# Mutating a nanobody against an archaeal L7Ae-family protein

Our target is a ribosomal L7Ae/L30e/S12e/Gadd45 family protein from Candidatus Parvarchaeota: MEEKAKERLTEKIKKNEVVIGLNETVKAAKAGKIDTVVYANNLTDEIIRKLSALPVDKVEYEKDSEALSILCGKSFKVAVVGFKK

Our starting binder is a 125-residue nanobody: DVQLVESGGGLVQPGGSLRLSCAASGRTSSIFLTGWFRQAPGKEREFVVAIWDDGTTVDAVSLEGRFTISRDNAKNTVYLQINSLRPEDTAVYYCASTSSRRVMTVADPAEYSYWGQGTLVTVSS

The site is a helical face of the target, carrying Asp45, Ile48, Arg49, Leu51, Ser52 and Ala53, along with Tyr39 and Lys58 on strands and Leu43 in a loop. Numbering is sequential along each chain and follows no antibody scheme.

At the start, the binder's CDR2 meets target Arg49 through Trp52, Asp53 and Asp54, while CDR3 reaches target Tyr39, Asp45, Ser52, Lys58 and Glu60. Every structure and outcome here is a computed prediction, untested by experiment. Each candidate is made from the best design so far, the incumbent, and replaces it only by ranking higher.

## D54N + T105N

Against the incumbent, D54N + T105N likely wins on binding, and both mutations stay. Binder position 54 gives up its salt bridge to target Arg49, and position 105 its hydrogen bond to target Lys58. Backbone hydrogen bonds from CDR3 also drop out.

In exchange, binder Trp52 hydrogen-bonds to target Ser52, binder Met104 meets target Leu51, and binder Arg102 switches from target Glu60 to Asp45. That rearrangement may outweigh the losses, but we cannot credit either mutation alone.

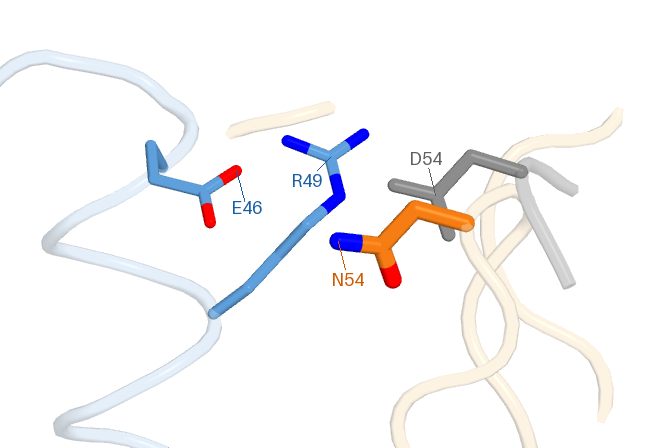
D54N beside target Glu46 and Arg49, with the old side chain gray, the new one orange and target residues blue. Only one of the repeated predictions is pictured each time, with dashes for its possible hydrogen bonds; the text counts only contacts that most of the models share.

## V58E

V58E is expected to improve binding, so we keep it. The glutamate rests against target Ala53, just as the valine did. Elsewhere, binder Phe32 in CDR1 settles onto target Asp45, Ile48 and Arg49, which may account for the gain.

Binder Trp52 loses its new hydrogen bond, and binder Arg102 leaves target Leu43 and Asp45. In this model it pairs with target Glu60 again, and the CDR3 backbone bonds are back.

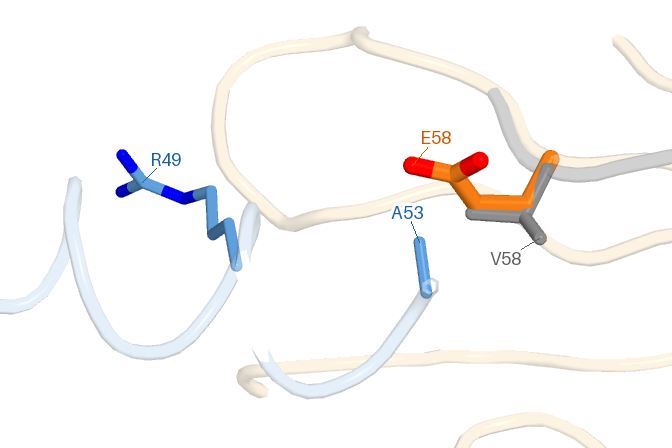
V58E near target Arg49 and Ala53, with the old binder laid onto the new pose.

## M104I + Y112F

With M104I + Y112F, the binder likely ranks far below the incumbent. Binder Met104 normally lies against target Tyr39, Ile48 and Leu51, a hydrophobic patch, with its backbone bonded to target Lys58. Binder Tyr112 has no lasting contact. The candidate has no reliable pose, so position 104 is only a suspect.

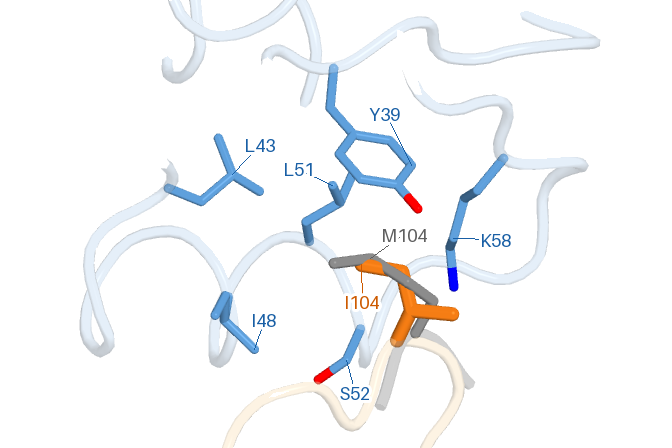
M104I among target Tyr39, Ile48, Leu51 and Lys58.

## F32Y + V106S

When you put F32Y + V106S into the binder, predicted affinity falls sharply. Tyrosine adds a hydroxyl to the ring lying on the target helix, and serine removes nonpolar surface beside target Ser52. Either could spoil the packing, but the new placement is too uncertain to tell.

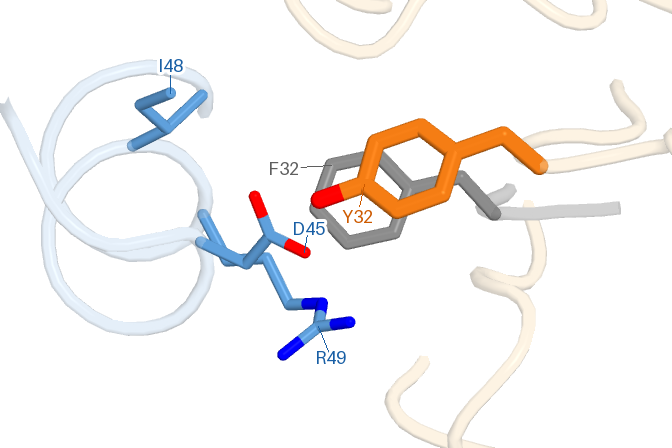
F32Y with target Asp45, Ile48 and Arg49.

## N54Y + V103S

Against the incumbent, N54Y + V103S likely loses by a wide margin. Binder Asn54 leans on target Arg49, and binder Val103 has a backbone hydrogen bond to target Ser52. A ring might crowd the arginine, or serine might loosen CDR3. We have no dependable pose to check.

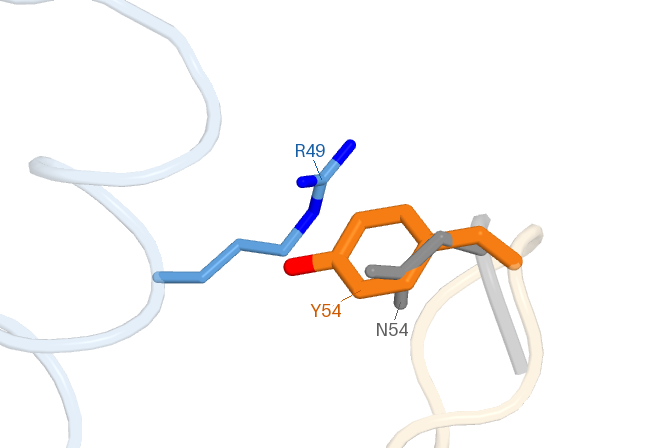
N54Y beside target Arg49, overlaid on the earlier pose.

## F32K + M104H

F32K + M104H is expected to weaken binding greatly. Both original side chains touch target Ile48, and both replacements are more polar. No convincing complex emerges, plausibly because burying polar groups against hydrocarbon is costly.

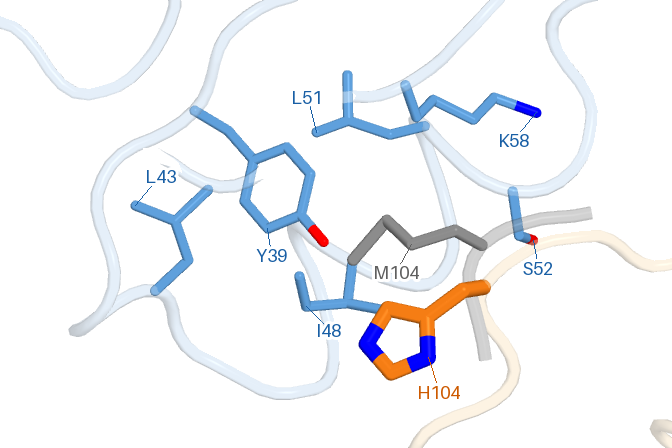
M104H among target Tyr39, Ile48 and Leu51.

## W52N + V106I

With W52N + V106I, the binder likely ranks well below the incumbent. Binder Ile106 keeps the backbone bond and packing at target Ser52 and also reaches Ala53. Binder Asn52, however, touches only target Arg49, whereas tryptophan also covered target Ser52.

Binder Phe32 slips off target Asp45 and Ile48, while binder Arg102 moves onto that isoleucine. The lost aromatic packing probably outweighs what is gained.

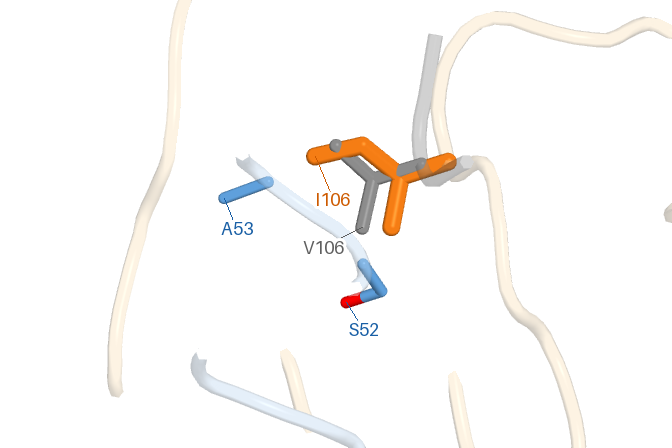
V106I beside target Ser52 and Ala53.

## N54S + N105A

Put in N54S + N105A, and computed affinity drops steeply. Serine shortens the side chain resting on target Arg49, while binder Asn105 only grazes target Ser52 to begin with. These modest contacts don't explain so large a loss, and the candidate's pose is unresolved.

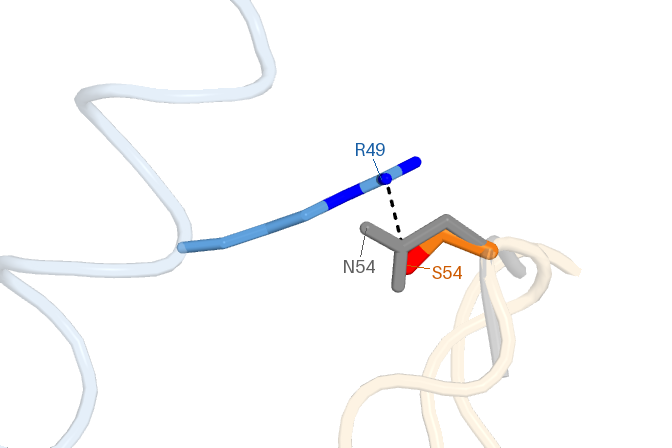
N54S beside target Arg49.

## M104I

Against the incumbent, M104I alone likely loses heavily. It yields no trustworthy pose, even with binder Tyr112 intact. Methionine is long and flexible, whereas isoleucine branches near the backbone. In the loop as it stands, that shape may not reach the target's hydrophobic patch.

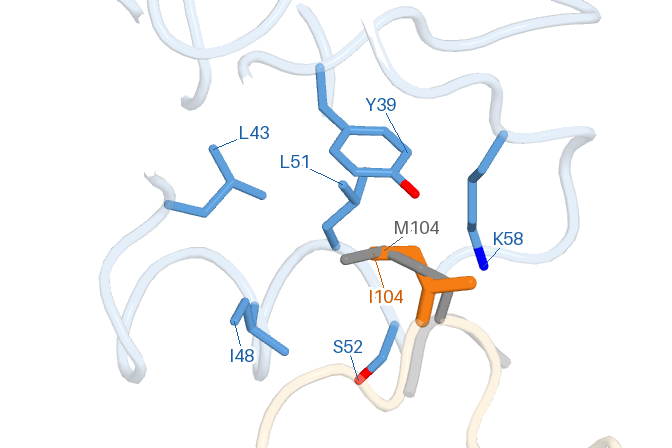
M104I with target Tyr39, Ile48, Leu51 and Lys58.

## F32G + N105D

F32G + N105D is expected to weaken binding substantially. Glycine loses the ring's contacts with target Asp45, Ile48 and Arg49, and binder Asp105 merely brushes target Ser52 and Lys58.

The pose shifts. Binder Arg102 gains target Asp45 and Ile48, but binder Trp52 leaves target Ser52, and binder Asp53 loses its salt bridge to target Arg49. The missing ring may have helped hold CDR2 in place.

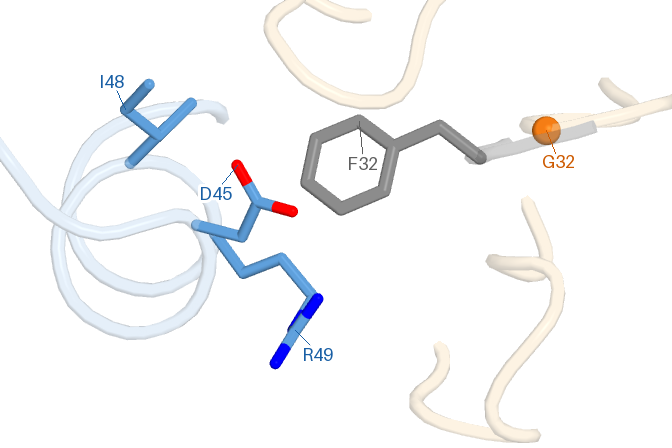
F32G with target Asp45, Ile48 and Arg49.

## W52D

With W52D, the binder likely ranks far beneath the incumbent. You might expect aspartate to pair with target Arg49, but no credible pose appears. Apparently a charge cannot replace the broad ring spanning target Arg49 and Ser52.

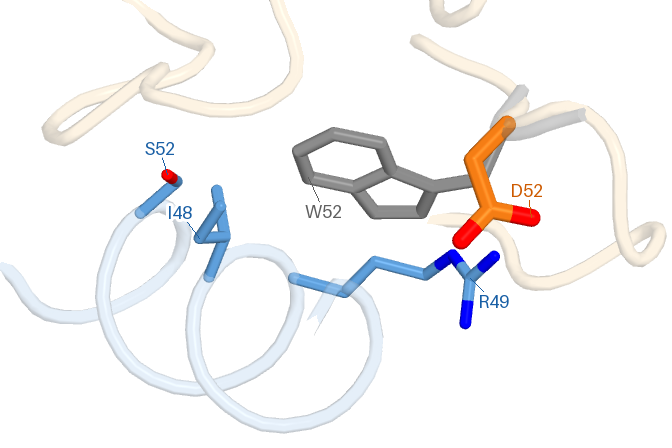
W52D near target Ile48, Arg49 and Ser52, overlaid on the earlier pose.

## M104N + V106Q

When you introduce M104N + V106Q, modelled affinity plunges. Polar amides replace nonpolar side chains at the hydrophobic patch and at target Ser52. They may be happier in water, though we have no settled pose to inspect.

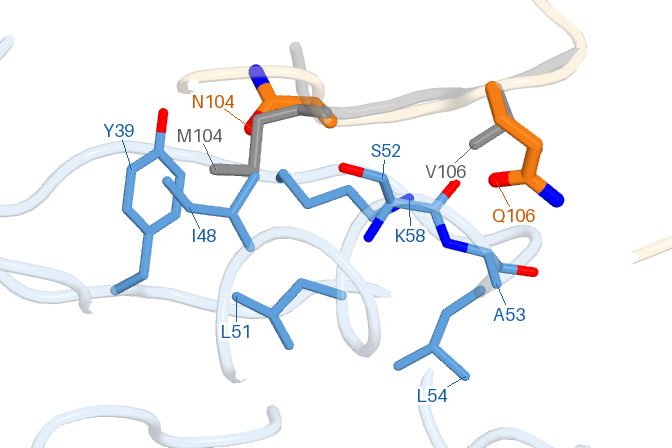
M104N + V106Q near target Tyr39, Leu51, Ser52 and Ala53, overlaid on the earlier pose.

## M104L + N105D

Against the incumbent, M104L + N105D likely loses badly. Leucine offers the patch a hydrophobic group of a different shape, and aspartate adds charge near target Ser52. The placement is uncertain, and either could be responsible.

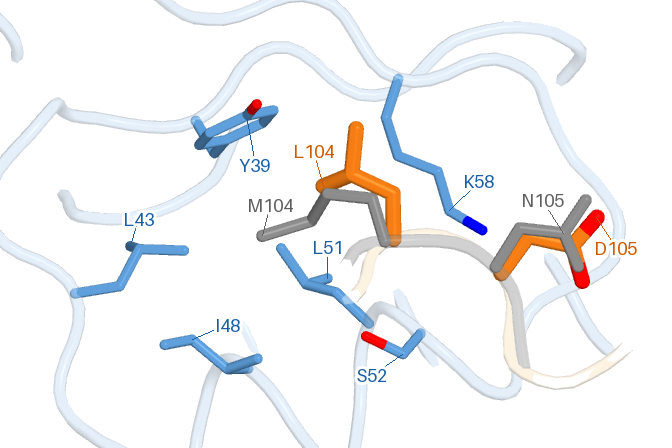
M104L + N105D near target Tyr39, Leu51, Ser52 and Lys58, overlaid on the earlier pose.

## R102G + M104Y

R102G + M104Y is expected to weaken binding severely. Glycine removes the side chain that pairs with target Glu60, and tyrosine brings a rigid ring to the patch. The ring may be too bulky, but no reliable pose confirms that.

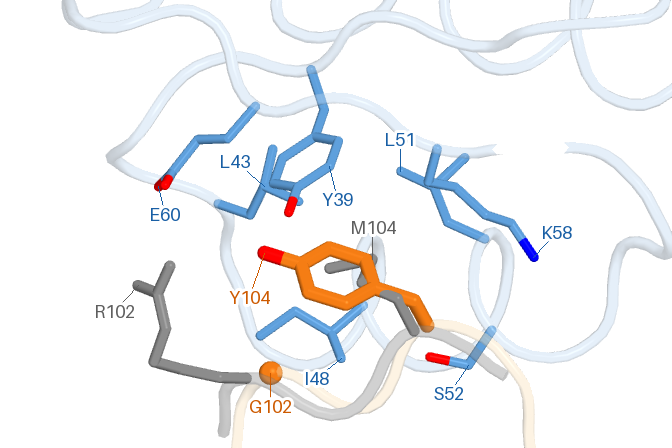
R102G + M104Y near target Tyr39, Ile48, Leu51 and Glu60, overlaid on the earlier pose.

## R102G + M104I

With R102G + M104I, the binder likely ranks above the incumbent, and both mutations carry forward. The salt bridge to target Glu60 goes, and binder Gly102 only skims target Ile48 and Ser52.

Now follow binder Val103. It gives up its backbone bond to target Ser52 and takes over the patch of target Tyr39, Ile48 and Leu51. Binder Ile104 makes backbone hydrogen bonds to target Ser52 and Lys58.

Remember that M104I alone ranks far worse, so its effect depends on R102G. Glycine's flexibility plausibly lets the loop shift and present a different residue to the patch. That is not enough with tyrosine at 104, so the pairing seems to matter.

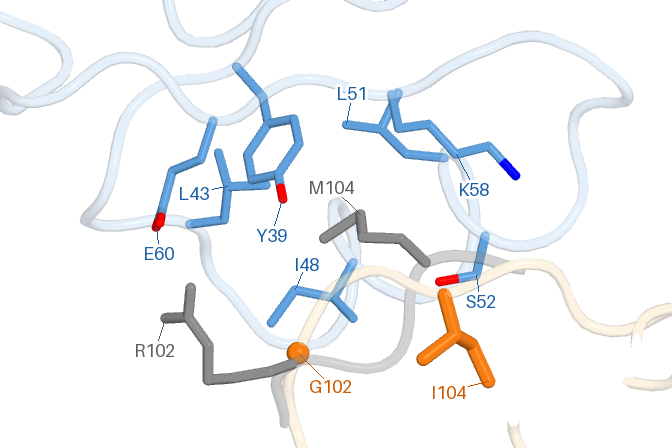
R102G + M104I with target Tyr39, Ile48, Leu51, Ser52, Lys58 and Glu60.

## F32L + G102Y

Put F32L + G102Y into the binder, and predicted affinity falls a long way. Leucine removes the flat ring from the target helix, and tyrosine may obstruct the rearranged loop. Without a dependable pose, both remain guesses.

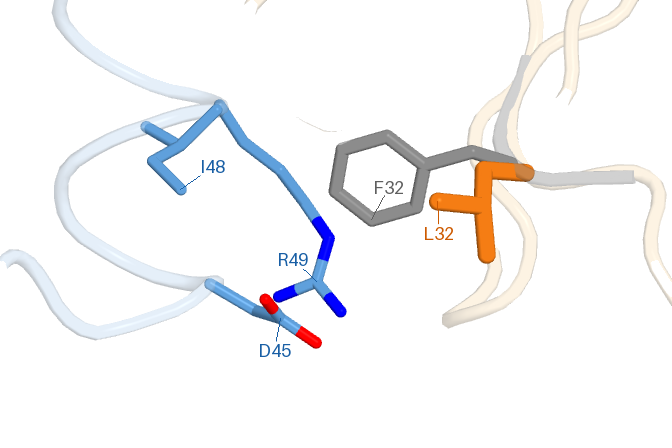
F32L near target Asp45, Ile48 and Arg49, overlaid on the earlier pose.

## D53W + V103R

Against the incumbent, D53W + V103R likely loses by a large margin. Replacing binder Asp53 removes a like charge near target Asp45, but also the salt bridge to target Arg49. Arginine puts a charge where valine covers the hydrophobic patch, probably a poor match. No clear pose emerges.

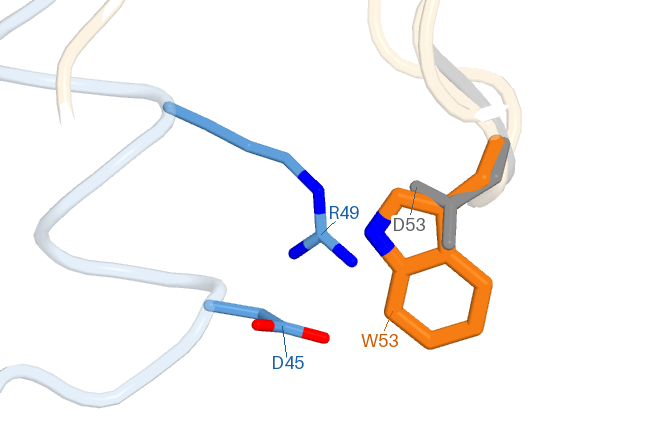
D53W near target Asp45 and Arg49, overlaid on the earlier pose.

## What the predictions favor

The best design carries D54N + V58E + R102G + M104I + T105N. It is predicted to bind far better than the start, with a confidently modelled interface.

Here is its sequence: DVQLVESGGGLVQPGGSLRLSCAASGRTSSIFLTGWFRQAPGKEREFVVAIWDNGTTEDAVSLEGRFTISRDNAKNTVYLQINSLRPEDTAVYYCASTSSRGVINVADPAEYSYWGQGTLVTVSS

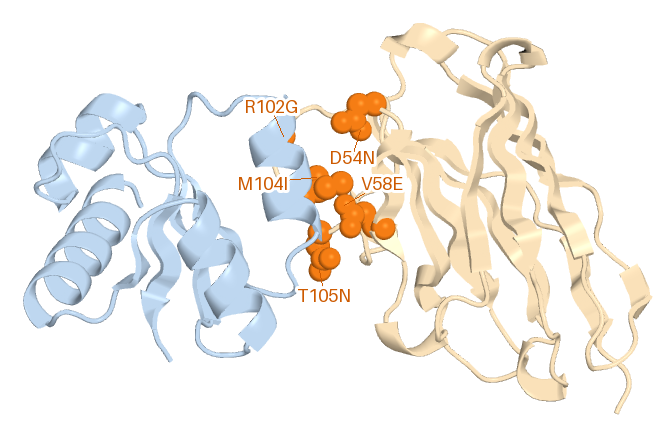
The final complex, with the target pale blue, the binder pale orange and side chains that differ from the start as orange spheres.

So what does this target want? The predictions favor a nonpolar side chain on its Tyr39, Ile48 and Leu51, supplied by binder Met104 or, in the better arrangement, by Val103 between Gly102 and Ile104. Binder Ile104 and Val106 anchor that loop through backbone hydrogen bonds at target Ser52, with Ile104 also holding target Lys58.

Along the helix, they favor aromatic rings at binder positions 32 and 52, though only Trp52 is tested alone. Around these, the best design keeps salt bridges from binder Asp53 to target Arg49 and from binder Arg101 to target Asp45, with binder Asn54 on target Arg49 and binder Glu58 on target Ala53.

They argue against shrinking those rings, pointing polar or charged groups at the hydrophobic patch, and treating a swap at binder position 104 as conservative without considering the loop around it.